# A minibinder against a YdhG-like domain

The target was a YdhG-like domain-containing protein; the sequence used may be just one domain of it. The site was the face of a β-sheet and its neighbouring loops, a mix of aromatic, polar and positively charged side chains.

Target sequence: MEKEKGLETIDAYIAAFPANVQEKLEKLRAIIRQAEPDVKEKISYQMPTFTLYGKNLVHFAAFKKHIGFYPGASGIANFEEELSAFETSKGTVRFPLEEPIPLDLIGRIVRFRAEENRRKYG

Starting binder, a 70-residue miniprotein: YLEEFKALLKRDKQAAFNEIMSFVSPEDDVLIEKTPVAFLQLDEAGDPDSPDGKRAERKILGYYLYARNQ

Computed backbone of the complex, before any changes:
């Protein structure tokens, strides 16, 4: 049994949470992969991280009352109106755990970011 | 100790992150959320001497000092 859970893989990270949180995190992970199937998964700074063409694409993490989603400044700025219902900062948005995760919106943000990476690095 | 941490941050960002987190209480929800984001911002700036890179570095140093003085 490995003792370094939560810091090595997204599977291990998700496993550290209660079942209801795990379900939301797996749905988020799935929509990211569906929006861009070529992403690679890793952990950066204790957070699930997705890369495309060797560059960061999006990250997420679970906290006590919300999931933090980190598509970067452009992912927030270009979806400002659709994200207005949520608490945002320059490159981050919080999705309360007590509310449905907006999977369709997240998928659109990921596709936007994937196209940016493709243009810049592809 | 601050200058030593600055040197570590330049040499190995993951190790610098781990050092901050070693001082962070598991109940400090703010630092647990904000510290990783500041490191992502530093990575995304590319050039640590750019305005964005310097802003991210200032956040990281502030979190280090706060966490260490807990």
């Amino acid at each position: 049994m490995e003792k370094e859970k939560g810091l090595e893989t997204i599977d291990a990270y998700i496993a550290a949470f209660p079942a209801n949180v795990q379900e939301k995190l797996e749905k988020l992970r799935a929509i990211i992969r569906q929006a861009e199937p070529d992403v690679k998964e890793k952990i950066s700074y204790q957070m699930p991280t997705f890369t495309l063409y060797g560059k960061n694409l999006v990250h997420f993490a679970a906290f006590k009352k919300h999931i933090g989603f980190y598509p970067g400044a452009s992912g927030i700025a270009n979806f400002e109106e659709e994200l207005s219902a949520f608490e945002t900062s320059k490159g981050t948005v919080r999705f309360p755990l007590e509310e449905p995760i907006p999977l369709d919106l997240i998928g659109r943000i990921v596709r936007f970011r994937a196209e940016e990476n493709r243009r810049k690095y592809g | 100790y601050l200058e030593e941490f600055k040197a570590l941050l330049k040499r190995d960002k993951q190790a610098a992150f781990n050092e901050i987190m070693s001082f962070v209480s598991p109940e400090d929800d703010v630092l647990i959320e904000k510290t990783p984001v500041a490191f992502l911002q530093l990575d995304e700036a590319g050039d640590p001497d750019s305005p964005d890179g310097k802003r991210a570095e200032r956040k990281i140093l502030g979190y280090y000092l706060y966490a260490r003085n807990q």

The binder's helix 3 lay across the target's strand residues Met47, His59, His66, Tyr70 and Arg94 and reached Phe63 in a loop. Its helix 2 met the target loop carrying Tyr45 and Gln46. All structures and outcomes described here were computed, not measured. Each trial mutated the best design so far and was compared with it.

## Helix 3 and the target's sheet

Trial 1 changed methionine 21 to serine and glutamate 44 to leucine, and predicted binding was much weaker. The binder's Met21, in helix 2, had only grazed the target's Gln46, and serine made no lasting contact. Position 44, in helix 3, brushed the target's Gly72 with either side chain. The binder's Val37 also lost its packing against target Thr92. Such small changes hardly explained a loss this large.

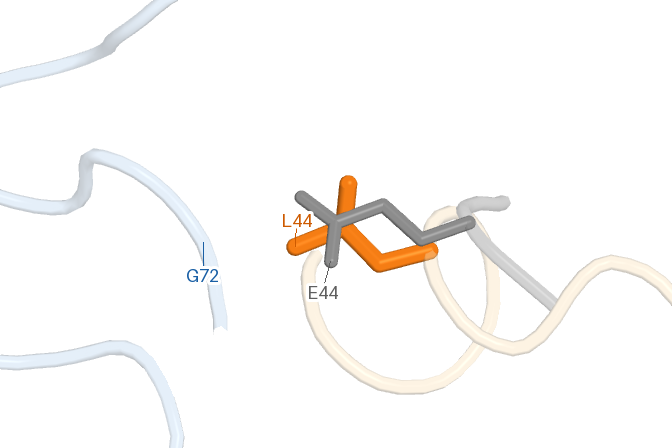
Glutamate 44 to leucine near target Gly72, with the old side chain in gray, the new one in orange and target residues in blue. Throughout, dashed lines are the polar contacts of just the one model drawn; the discussion ignores those that don't recur across predictions.

Trial 2 changed valine 37 to isoleucine and leucine 40 to asparagine, both in helix 3, for a large predicted loss. Leu40 had nestled among the target's Tyr45, Met47, His59 and Tyr70. Asparagine kept only His59 of these and hydrogen-bonded to target Ser44, while Ile37 retained Tyr70 and traded Thr92 for Met47. A polar amide was probably a poor substitute for leucine in this largely hydrophobic pocket, though the isoleucine may have contributed.

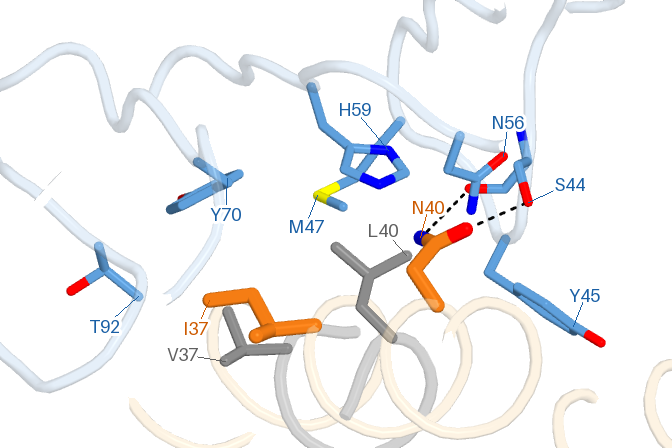
Leucine 40 to asparagine and valine 37 to isoleucine, with target Ser44, Tyr45, Met47, His59, Tyr70 and Thr92.

In trial 3, lysine 13 to glutamine and leucine 40 to valine were together predicted to be damaging. In helix 2, Gln13 hydrogen-bonded to the target's Tyr45, which lysine had scarcely reached. Val40 still met target Tyr45 and His59 but no longer Met47 or Tyr70. Valine is hydrophobic but shorter than leucine, so an underfilled pocket was the likelier cause.

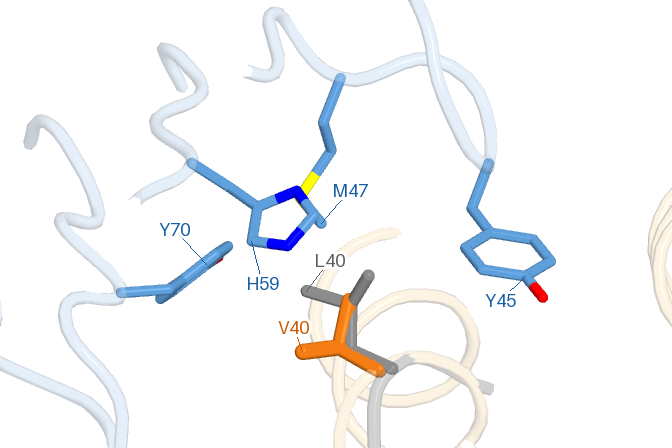
Leucine 40 to valine, with target Tyr45, Met47, His59 and Tyr70.

Trial 4 paired leucine 40 to serine with aspartate 52 to tryptophan, and the modelled interface deteriorated sharply. The binder could not be placed with confidence, so no new contacts could be read. Small, polar serine would be expected to leave the Leu40 pocket mostly empty. A bulky tryptophan in helix 4, where Asp52 had just skimmed the target's Lys90, may also have done harm.

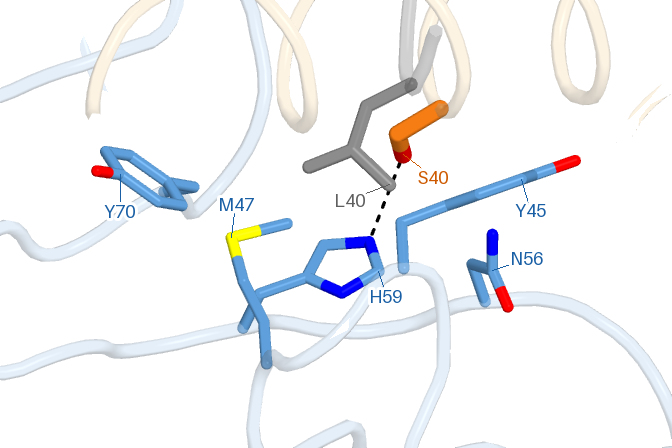
Leucine 40 to serine, with target Tyr45, Met47, Asn56, His59 and Tyr70.

Trial 5 changed phenylalanine 17 to tyrosine and glutamate 33 to asparagine, and the predicted effect was strongly negative. In helix 2, Tyr17 kept the phenylalanine's packing on the target's Tyr45 and Gln46 and added hydrogen bonds to the Tyr45 backbone and to Gln46. In helix 3, Glu33 had formed a salt bridge with target Arg94 and a hydrogen bond with His66. Shorter, uncharged asparagine lost both and merely rested on Phe63. That seemed the more probable source of the damage, although the mutations were not separated.

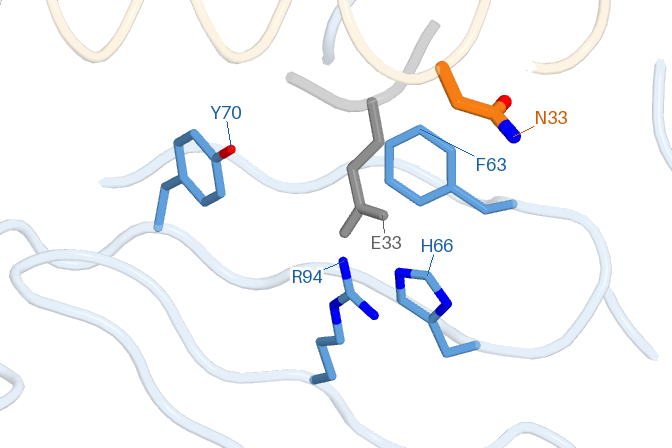
Glutamate 33 to asparagine, with target Phe63, His66, Tyr70 and Arg94.

Trial 6 changed only glutamate 33 to tyrosine, which was predicted to be highly damaging. The ring lay against the target's Phe63, His66 and Arg94, and the side chain hydrogen-bonded to Thr92, but the salt bridge and the His66 hydrogen bond were gone. Extra packing apparently could not replace a carboxylate beside Arg94. The starting design remained the best design so far.

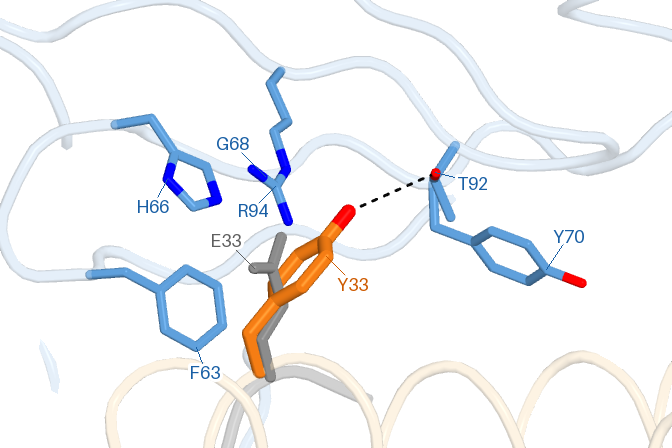
Glutamate 33 to tyrosine, with target Phe63, His66, Thr92 and Arg94.

## Around the target's Tyr45, Gln46 and Met47

Trial 7 changed glutamine 14 to glutamate, and predicted binding was stronger. Gln14, in helix 2, had made only glancing contact with the target's Tyr45. Glutamate packed against that residue and hydrogen-bonded to its backbone, plausibly securing helix 2 to the loop. Elsewhere, the binder's Arg55 no longer sat near the like charge of target Lys90. This became the best design so far.

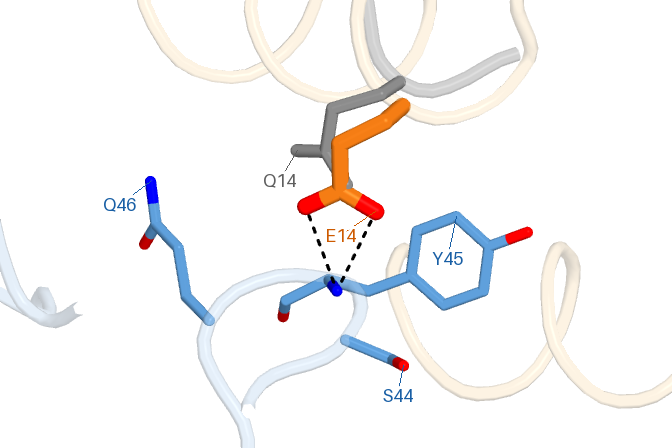
Glutamine 14 to glutamate, with target Ser44, Tyr45 and Gln46.

Trial 8 combined proline 36 to methionine with aspartate 49 to asparagine, for a predicted gain. Pro36, in helix 3, had rested on the target's Met47, and the longer methionine reached Ala61 as well. Loop position 49 had no persistent target contact before or after. The binder's Asn18 gained a hydrogen bond to target Gln46, and its Asp29 gained one to the Lys64 backbone along with packing on Phe63. Removing proline, which lacks the backbone NH for helical hydrogen bonding, may have let helix 3 settle better, but neither mutation was tested alone. Both were carried forward with Glu14.

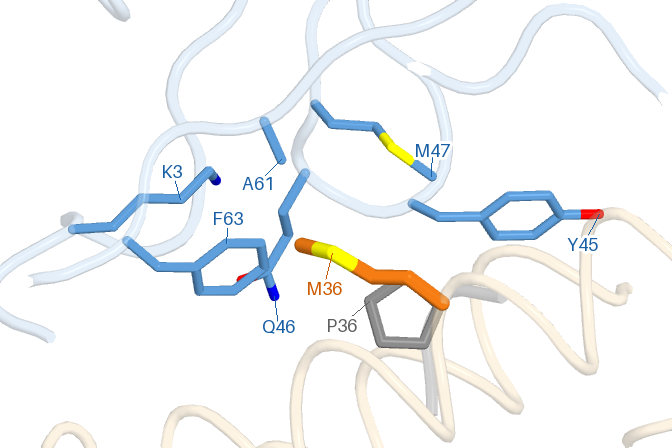
Proline 36 to methionine, with target Tyr45, Gln46, Met47, Ala61 and Phe63.

With phenylalanine 17 to arginine in trial 9, the modelled interface deteriorated. Arginine still lay against the target's Tyr45 and Gln46, but the binder's Asn18 lost its bond to Gln46, its Met36 left Ala61, and its Arg55 again approached Lys90. A flexible, charged chain probably supported this loop less well than a flat, nonpolar ring.

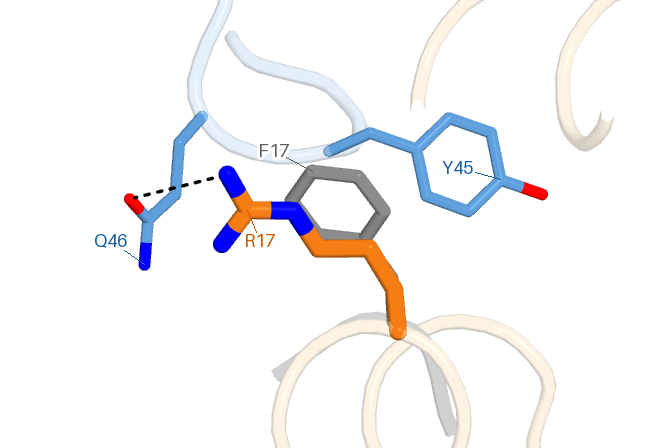
Phenylalanine 17 to arginine, with target Tyr45 and Gln46.

In trial 10, lysine 13 to arginine and methionine 21 to leucine were predicted to be tolerated. Lys13 by then packed on the target's Tyr45, whereas arginine only brushed it. Leucine, like methionine, hardly reached target Gln46. Both mutations preserved the side chain's character at the rim of the interface, which may be why they mattered little. Neither was kept.

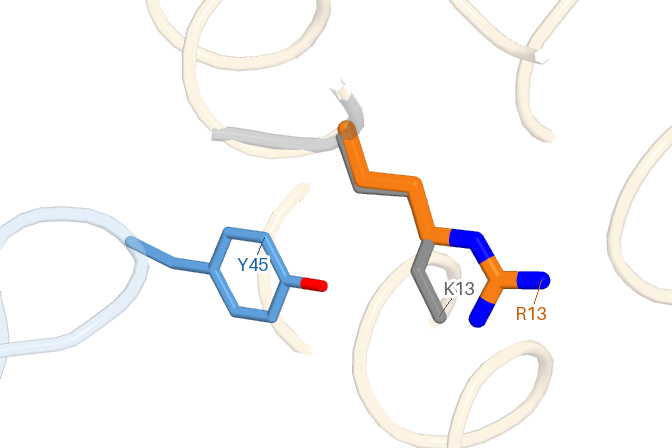
Lysine 13 to arginine, beside target Tyr45.

Trial 11, asparagine 18 to histidine, left predicted binding essentially unchanged. Histidine preserved the hydrogen bond from helix 2 to the target's Gln46 and also packed against it, while the binder's Met36 exchanged Ala61 for Gln46. Either polar side chain seemed able to serve here, and Asn18 stayed.

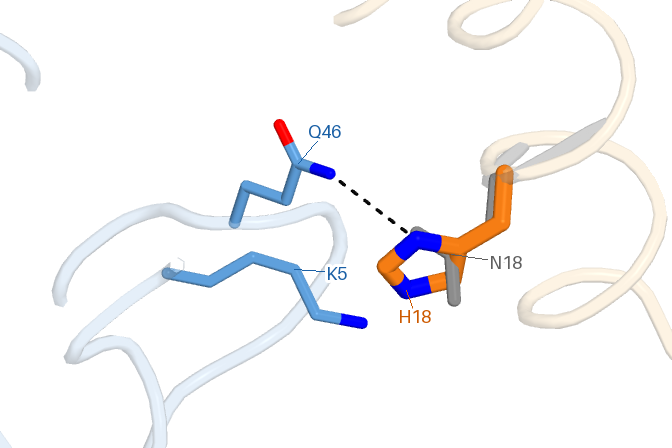
Asparagine 18 to histidine, with target Lys5 and Gln46.

Trial 12 changed lysine 13 to histidine and methionine 36 to glutamine, with a neutral predicted effect. His13 packed on the target's Tyr45 as lysine had. Gln36 held on to target Met47, gave up Ala61 and hydrogen-bonded to the Tyr45 backbone. The binder's Gln41 gained a bond to the backbone of target Lys90, and its Asn18 lost the one to Gln46. These exchanges may have balanced, and the pair was not adopted.

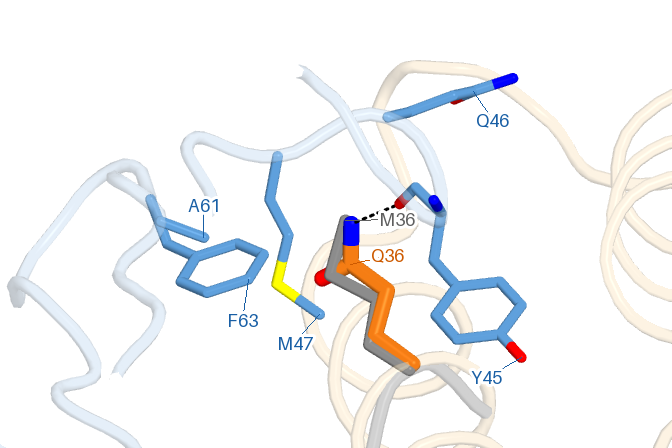
Methionine 36 to glutamine, with target Tyr45, Gln46, Met47, Ala61 and Phe63.

Trial 13 made lysine 13 to histidine alone, and the modelled interface neither improved nor deteriorated appreciably. Packing on the target's Tyr45 persisted, suggesting that glutamine 36 had been roughly neutral too. The binder's Arg55 returned to the vicinity of target Lys90 without evident cost, so that repulsion was probably minor. Lys13 was retained.

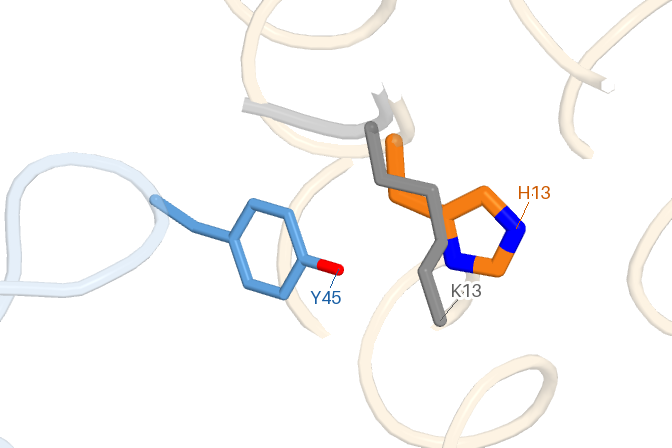
Lysine 13 to histidine, beside target Tyr45.

In trial 14, glutamate 27 to threonine and methionine 36 to leucine brought no clear predicted gain or loss. Glu27, in a binder loop, had grazed the target's Met1 and Lys64, and Thr27 bonded to Lys64 through its own backbone. Leu36 packed on target Met47 without reaching Ala61. As with glutamine, the Ala61 contact appeared dispensable. The best design so far was unchanged.

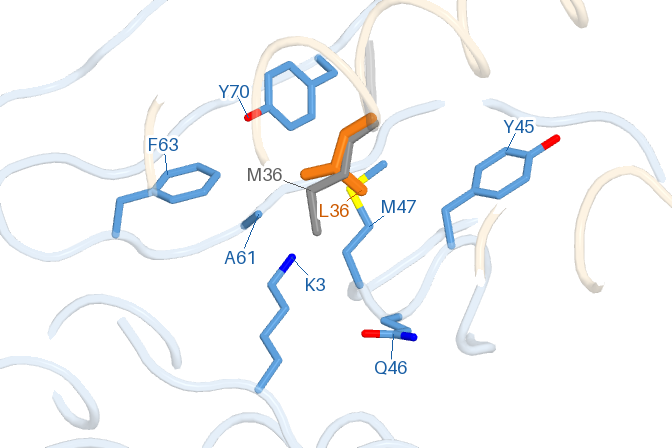
Methionine 36 to leucine, with target Tyr45, Met47, Ala61 and Phe63 among the residues drawn.

## The pocket and rim beside Tyr45

Trial 15 changed leucine 40 to phenylalanine, and predicted binding was weaker. The ring met the same target residues as leucine: Tyr45, Met47, His59 and Tyr70. Along helix 3, however, Glu33 lost packing on target His66, Met36 lost Ala61, and Glu44 lost a hydrogen bond to the Ala73 backbone. The binder's Arg55 also drew near target Lys90. The larger side chain may have fitted only by nudging the helix out of position, and Leu40 stayed.

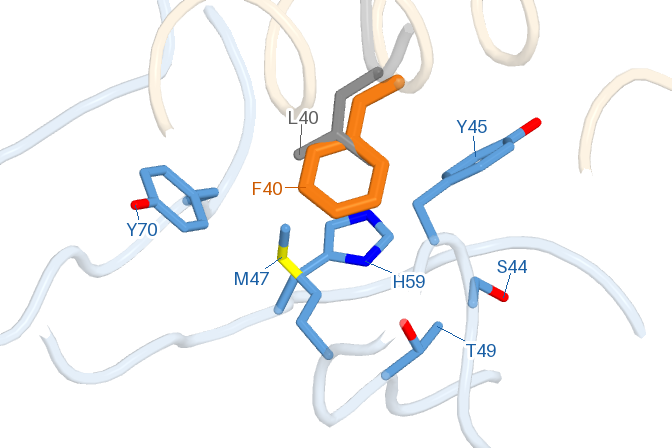
Leucine 40 to phenylalanine, with target Tyr45, Met47, His59 and Tyr70.

In trial 16, phenylalanine 39 to leucine and aspartate 52 to glutamate were predicted to be tolerated. Leu39, in helix 3, packed on the target's Tyr45 just as the ring had, so an aromatic residue did not seem essential. Position 52 stayed acidic and only skimmed target Lys90, and the binder's Met36 again slipped off Ala61. Neither mutation was carried forward.

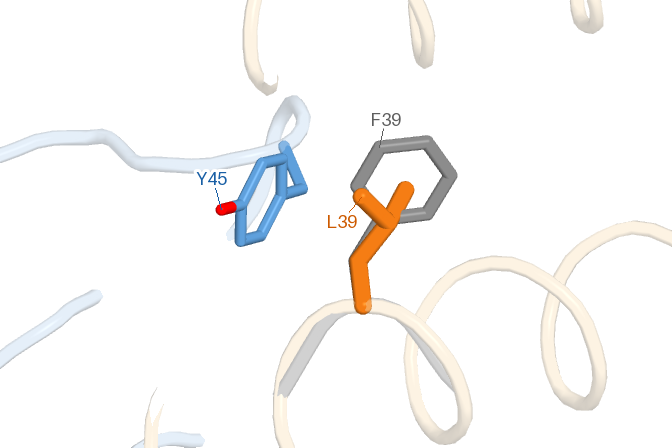
Phenylalanine 39 to leucine, beside target Tyr45.

Trial 17 changed glutamate 14 to glutamine and glycine 53 to tyrosine, and predicted binding stayed about the same. Position 53, in helix 4, had no steady contact either way. The restored Gln14 matched glutamate, packing on the target's Ser44 and Tyr45 and bonding to the Tyr45 backbone. In this background, the contact seemed to count for more than the charge, although Tyr53 could have masked a difference. The pair was not kept.

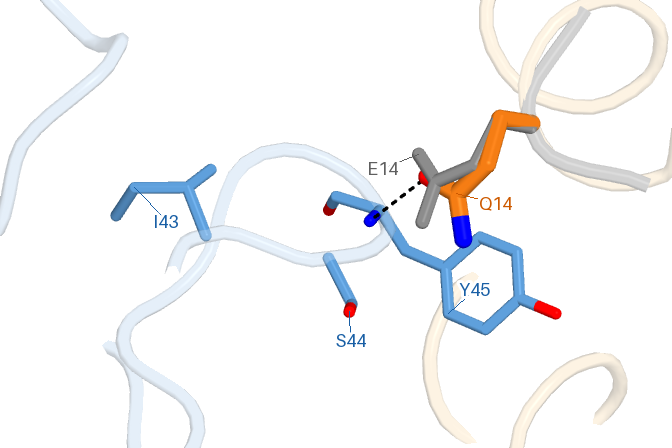
Glutamate 14 to glutamine, with target Ile43, Ser44 and Tyr45.

## The complex as a whole

The best design overall came from trial 8 and carried glutamine 14 to glutamate, proline 36 to methionine and aspartate 49 to asparagine. Its predicted binding was much stronger than that of the starting design, and its interface was modelled with confidence.

Final sequence: YLEEFKALLKRDKEAAFNEIMSFVSPEDDVLIEKTMVAFLQLDEAGDPNSPDGKRAERKILGYYLYARNQ

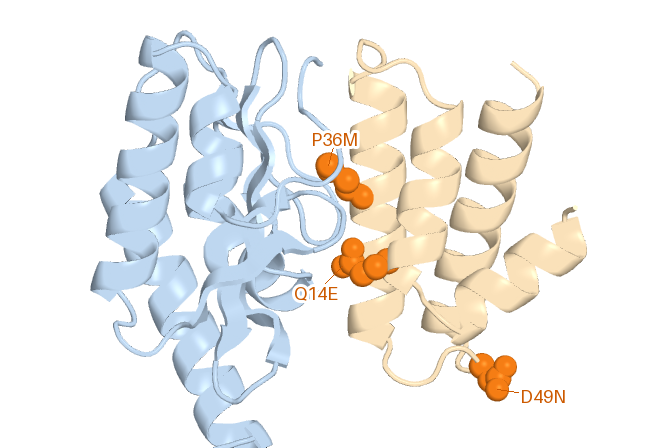
The final complex, with the target in pale blue, the binder in pale orange and the side chains that differ from the start as orange spheres.

## What the target wants from a binder

The predictions favored two anchors on helix 3. One was leucine at position 40, among the target's Tyr45, Met47, His59 and Tyr70. Phenylalanine there was a predicted loss on its own, as was every paired mutation with a smaller or polar residue. The other was glutamate at position 33, which in the final model formed a salt bridge with target Arg94 and hydrogen bonds with His66 and Tyr70. Both designs lacking that acid fared far worse.

Around the target's Tyr45 and Gln46, the predictions favored phenylalanine over arginine at binder position 17, a side chain at 14 that bonds to the Tyr45 backbone, and a hydrogen-bonding residue at 18. Position 36 needed a side chain against target Met47, with methionine, leucine and glutamine comparable and proline possibly less suitable. Positions 13 and 39 accepted some variation. The binder's Asp29, Ile32, Val37, Asp43 and Glu44 completed the interface, though none was tested alone.

The changes to avoid, on these predictions, were resizing the side chain at 40, removing the charge at 33, placing arginine at 17, and the combination of serine 21 with leucine 44. Added hydrogen bonds or packing did not rescue designs that had lost an anchor.